User: The target is the Thoeris anti-defense 2-like domain-containing protein from Ligilactobacillus murinus.

Target sequence: MNIQQATRGASLNIQLGMRRKFWRKDKLVLKPTNTQNCTEMYREGKILSSRWNPNAEDLTANDWEVCAINAEENV

Starting minibinder: NISEEEFLRLIREAAKKKGKEALLELFNVLAEHVDEMSDEIRDEAAEELIDMAEGEKDPEKKAAYVAAIVYLFEGPEAAEKAAEKIEEEIKNQ

Backbone model:
């Protein structure tokens, strides 16, 4: 799906995020928010950074999917 | 094998079930058919479930739609885990 659809899907529940299909192997997940953190980045269920900045390829990609963030006790 | 349209029709019919029945029916449809479906068909099913979830006021049906979306992208184990966590959230409210 595209980034608009994935963002809507990730916003359905606090446990959900979004990722590019090829990020699965890195366990990288984004959480879009309406807070000062904007879009948060998680790896292996742990917050890595806030204010993720997409490149043009990310904005136009069609391989976005919805997934669980695997928050902290995760794993 | 079922067609793309029949798969989407079964998803829509399962999504109309009341309360927790929607979860069971969605998981039955997915368990039976999802492995035959292309990424494009899985994306279409997810898009419809996202639309339904955004409009859904019943927390049990919304939980079913969210868990089905996880099933489409991560498979049955992740979907069951997501459903359990959302049910805990509902109980604690």

All structures and effects discussed here are a model's predictions, plausible but unmeasured.

The first mutant is V66→Y with E89→D. Binder V66 rests against target L12 and L16, and E89 hydrogen-bonds to target N13 and Q15. Is predicted binding up, down, or flat?

Reply: Sharply down. Y66 adds contact with target N13 and a hydrogen bond to the L12 backbone, while D89 bonds only to Q15. The ring may be too bulky, or the aspartate too short.

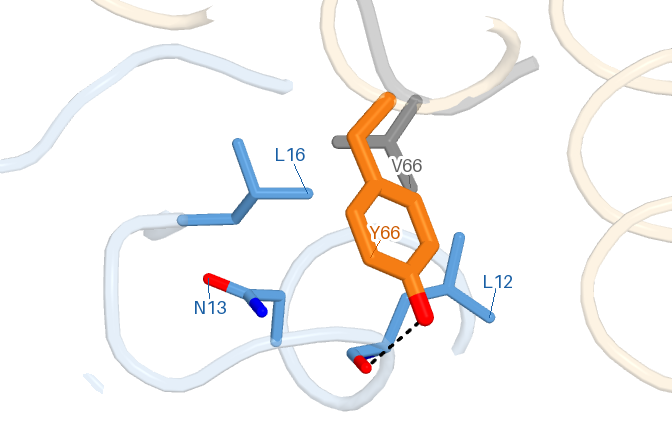
V66→Y near target L12, N13 and L16, with the old side chain gray, the new one orange and target residues blue. Each close-up shows one of several predicted models, with close polar atoms joined by dashes; a bond that most other predictions lack is treated as absent in the text.

User: Binder D43 hydrogen-bonds to the backbone of target M1, which A46 grazes. Is the binder worse after D43→E and A46→E?

Reply: Yes, it is predicted to bind far worse. E43 lets go, and E46 settles against target M1 and V66. Binder F73 loses its packing there, suggesting that E46 displaces it.

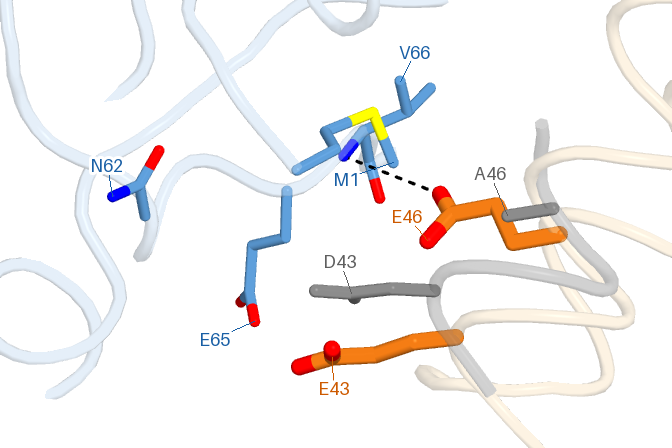
D43→E and A46→E near target M1, E65 and V66.

User: Binder E54 forms a salt bridge with target R8, and E89 bonds to target N13 and Q15. Are E54→D and E89→W likely to strengthen binding?

Reply: No, they are expected to weaken it greatly. D54 keeps the bridge, but W89 finds no lasting partner and binder E47 loses its bond to target Q5. The missing hydrogen bonds may be responsible.

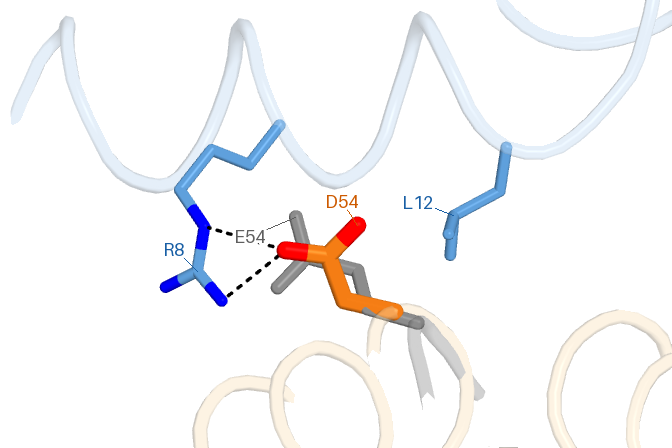
E54→D beside target R8 and L12.

User: E54→R changes that same partner of target R8, and I86→E replaces a residue brushing target N13 and Q15. Would you keep this mutant or drop it?

Reply: Drop it; predicted binding suffers badly. E86 hydrogen-bonds to both neighbors, but R54 brings positive charge beside target R8, which also loses its bridge to binder D51. Repulsion probably outweighs the gains.

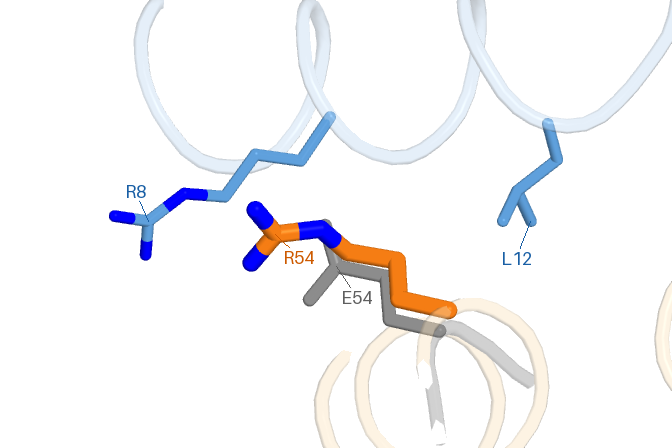
E54→R beside target R8 and L12.

User: Binder D43 bonds to target M1, and E89 to target N13 and Q15. Verdict on D43→L with E89→D?

Reply: Strongly detrimental in the model. L43 touches target M1, but its side chain cannot hydrogen-bond. D89 loses target N13, and binder D39 loses its bridge to target K21. These polar losses plausibly add up.

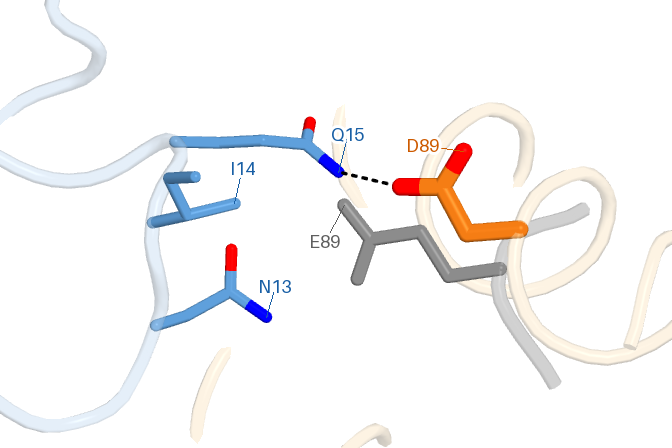
E89→D near target N13, I14 and Q15.

User: Binder F73 nestles against target M1, E65 and V66, its backbone bonding to R24. Binder E74 pairs with target R19, touches C67 and bonds to the A68 backbone. Up, down, or flat for F73→W with E74→P?

Reply: Predicted binding is far down. The model cannot place this mutant reliably, so its contacts are unknown. Proline removes the charge and may distort the helix, while tryptophan may not fit.

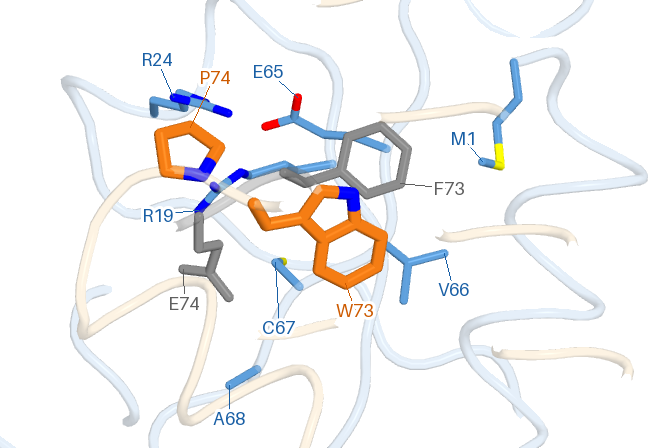
F73→W and E74→P laid onto the parent's pose, near target M1, R19, R24 and V66.

User: Binder E47 hydrogen-bonds to target Q5, and E89 to target N13 and Q15. Do E47→M and E89→R make a worse binder than the parent sequence?

Reply: No, computed binding is about the same, so the parent sequence stays. M47 still lies against target Q5, while R89 only skims target I14 and V75. Neither glutamate's hydrogen bonds seem essential.

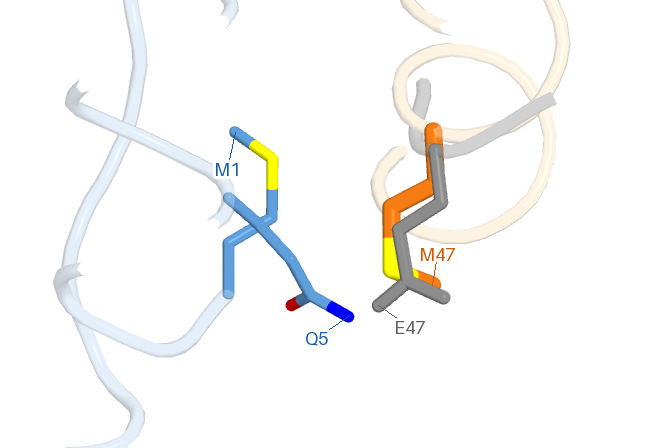
E47→M near target M1 and Q5.

User: Binder I50 sits against target M1, R8 and G9, and F73 against target M1, E65 and V66. Are I50→Y and F73→I likely to strengthen binding?

Reply: No, the prediction is much weaker binding, with no trustworthy placement. Both sites may need closely matched hydrophobic shapes, though either mutation could be responsible.

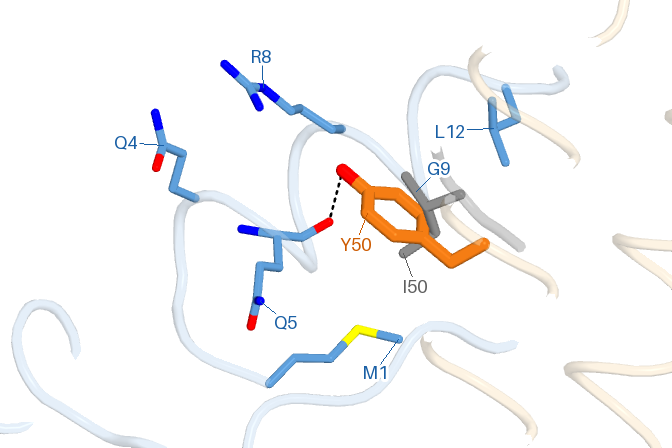
I50→Y among target M1, Q5, R8, G9 and L12.

User: Binder V66 touches target L12 and L16, and E89 bonds to target N13 and Q15. Keep or drop V66→Q with E89→Q?

Reply: Keep it; predicted binding improves, and this becomes the parent sequence. Q66 preserves the packing, and both glutamines hydrogen-bond to target N13. Neutral amides may suit this partly polar patch, although their contributions cannot be separated.

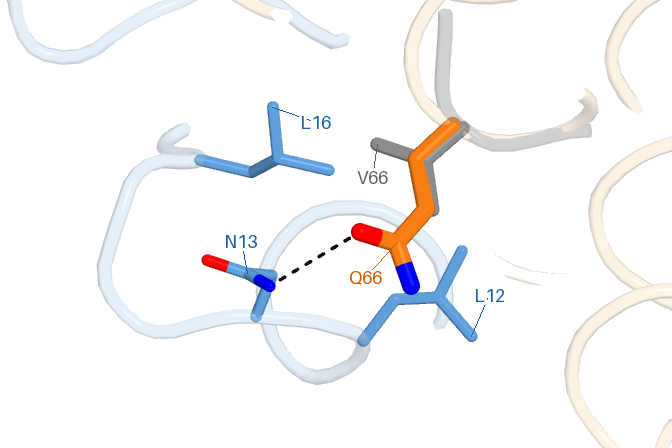
V66→Q near target L12, N13 and L16.

User: Binder D39 forms a salt bridge with target K21, and F73 covers target M1, E65 and V66. Verdict on D39→Q with F73→K?

Reply: Very detrimental, as modelled. The bridge disappears, K73 retains only target E65 and the backbone bond to R24, and binder D43 releases target M1. Losing both a charge pair and aromatic packing is the likely cause.

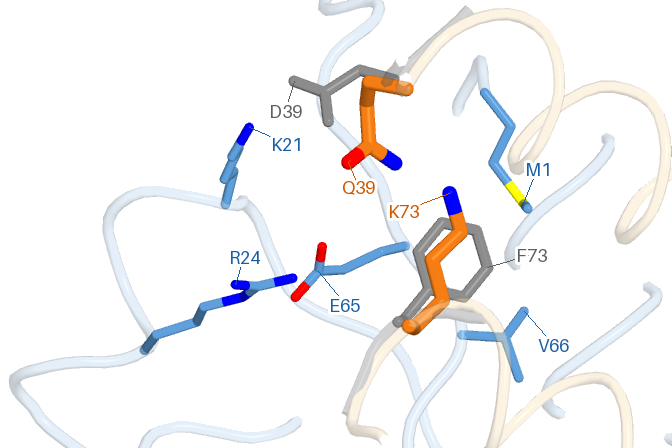
F73→K and D39→Q near target M1, K21, R24, E65 and V66.

User: Binder A46 grazes target M1, while Q66 contacts target L12 and L16 and bonds to N13. Up, down, or flat for A46→L with Q66→L?

Reply: Steeply down in the prediction. L46 presses against target M1, and L66 keeps its neighbors without the hydrogen bond. Binder D43 loses its packing against target M1, so crowding by L46 may contribute.

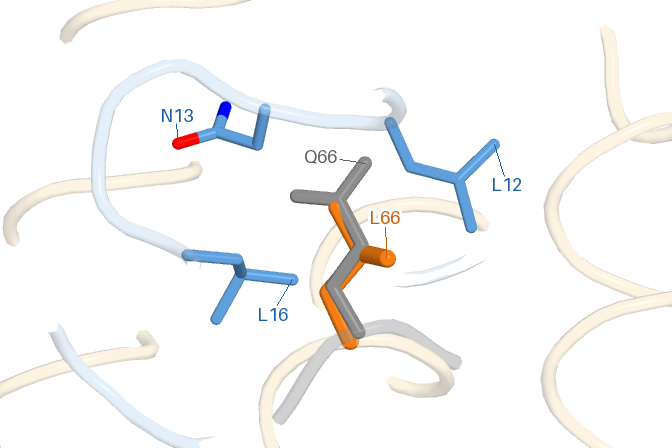
Q66→L near target L12, N13 and L16.

User: Binder K62 scarcely reaches target L12, and Q89 bonds to target N13. Is the binder worse after K62→G and Q89→L?

Reply: No, it is expected to bind about as well, and the parent sequence stands. G62 makes no stable contact, and L89 leans on target I14, perhaps offsetting the lost bond.

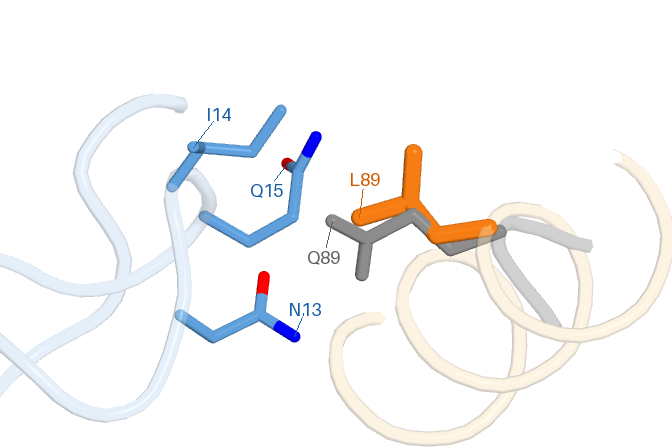
Q89→L near target N13, I14 and Q15.

User: Binder I86 lightly touches target N13 and Q15, and Q89 bonds to that N13. Are I86→Y and Q89→Y likely to strengthen binding?

Reply: No, they are predicted to weaken it. Y86 spreads over target N13, Q15 and L16, while Y89 loses the hydrogen bond. Two large rings may suit this polar loop poorly.

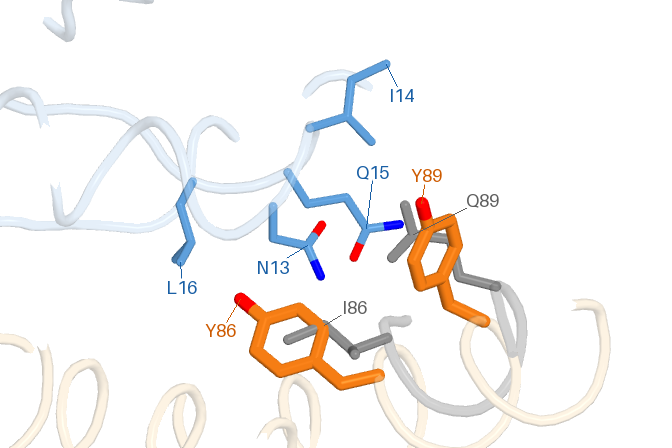
I86→Y and Q89→Y near target N13, I14, Q15 and L16.

User: Binder Q66 contacts target L12, N13 and L16, while A78 has no regular target partner. Keep or drop Q66→T with A78→V?

Reply: Keep it; computed binding improves, making this the parent sequence. T66 touches only target L16, and V78 brushes target A68 and A71. Binder V70 now meets target L16, and I86 meets target N13. The helices may seat better, but the contacts do not clearly explain the gain.

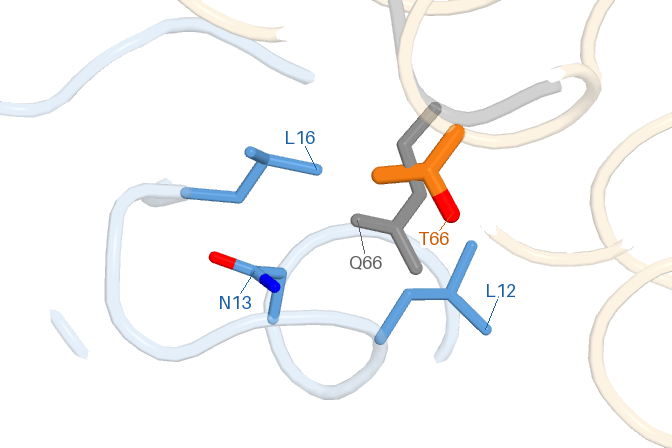
Q66→T near target L12, N13 and L16.

User: Binder D43 touches and bonds to target M1, and A53 rests on target L12. Verdict on D43→Q with A53→G?

Reply: Highly detrimental to predicted binding. Q43 keeps the hydrogen bond, but binder positions 43, 46 and 47 stop packing against target M1. G53 hardly reaches target L12 and may loosen its own helix.

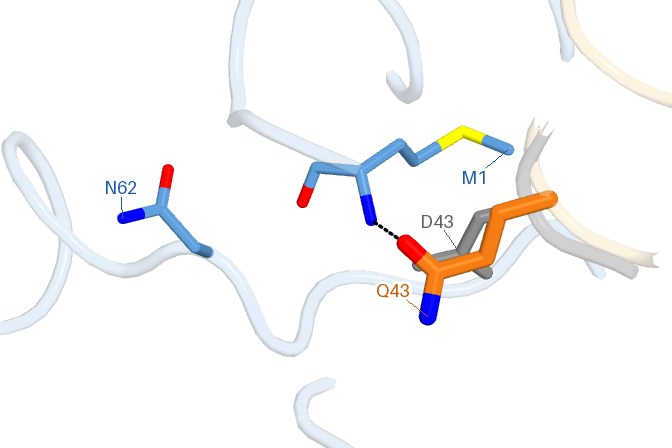
D43→Q near target M1 and N62.

User: Binder D43 holds the backbone of target M1, and F73 covers target M1, E65 and V66. Up, down, or flat for D43→F with F73→E?

Reply: Far down, the model predicts. F43 trades target M1 for E65. Binder E73 keeps target V66 and the backbone bond to R24, but puts negative charge near target E65. Repulsion and the lost hold on M1 probably both hurt.

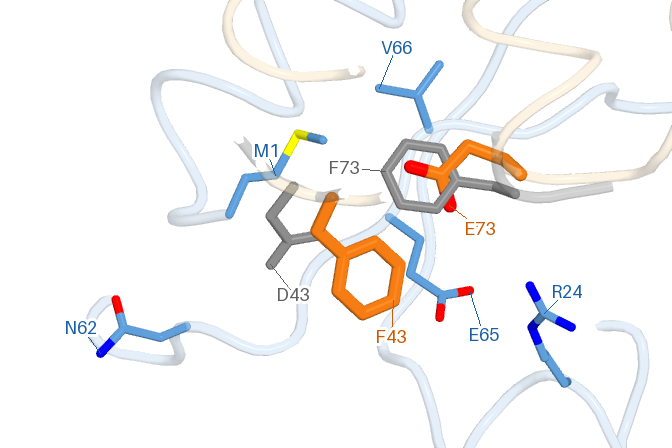
F73→E and D43→F near target M1, R24, E65 and V66.

User: Which design is best overall?

Reply: The one carrying V66→T, A78→V and E89→Q. It is predicted to bind better than the start, with a confidently modelled interface.

Final sequence: NISEEEFLRLIREAAKKKGKEALLELFNVLAEHVDEMSDEIRDEAAEELIDMAEGEKDPEKKAAYTAAIVYLFEGPEVAEKAAEKIEEQIKNQ

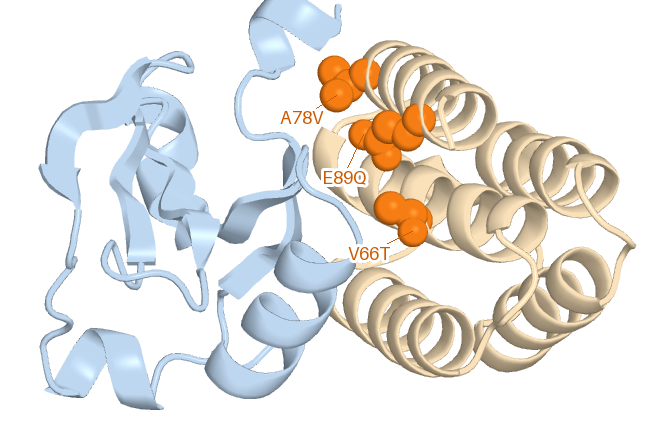
The final complex, with the target pale blue, the binder pale orange and side chains changed from the start as orange spheres.

User: What does this target want from a binder?

Reply: The predictions favor a hydrophobic center: binder F73 over target M1 and V66, I50 against target R8 and G9, and small alanines at 46 and 53. Around it they favor acids, with binder D43 on the target M1 backbone, D39 facing target K21, D51 and E54 facing R8, and E74 facing R19.

Near target N13 and L16, the favored designs carry neutral polar residues: threonine or glutamine at 66 and glutamine at 89, though 89 tolerates some variety. The best pairs T66 with V78.

Because mutations come in pairs, individual preferences are inferred. The predictions argue against replacing binder D43 or F73, enlarging A46, adding aromatic bulk at 50, 66 or 89, putting proline at 74, or placing like charges beside target R8 or E65.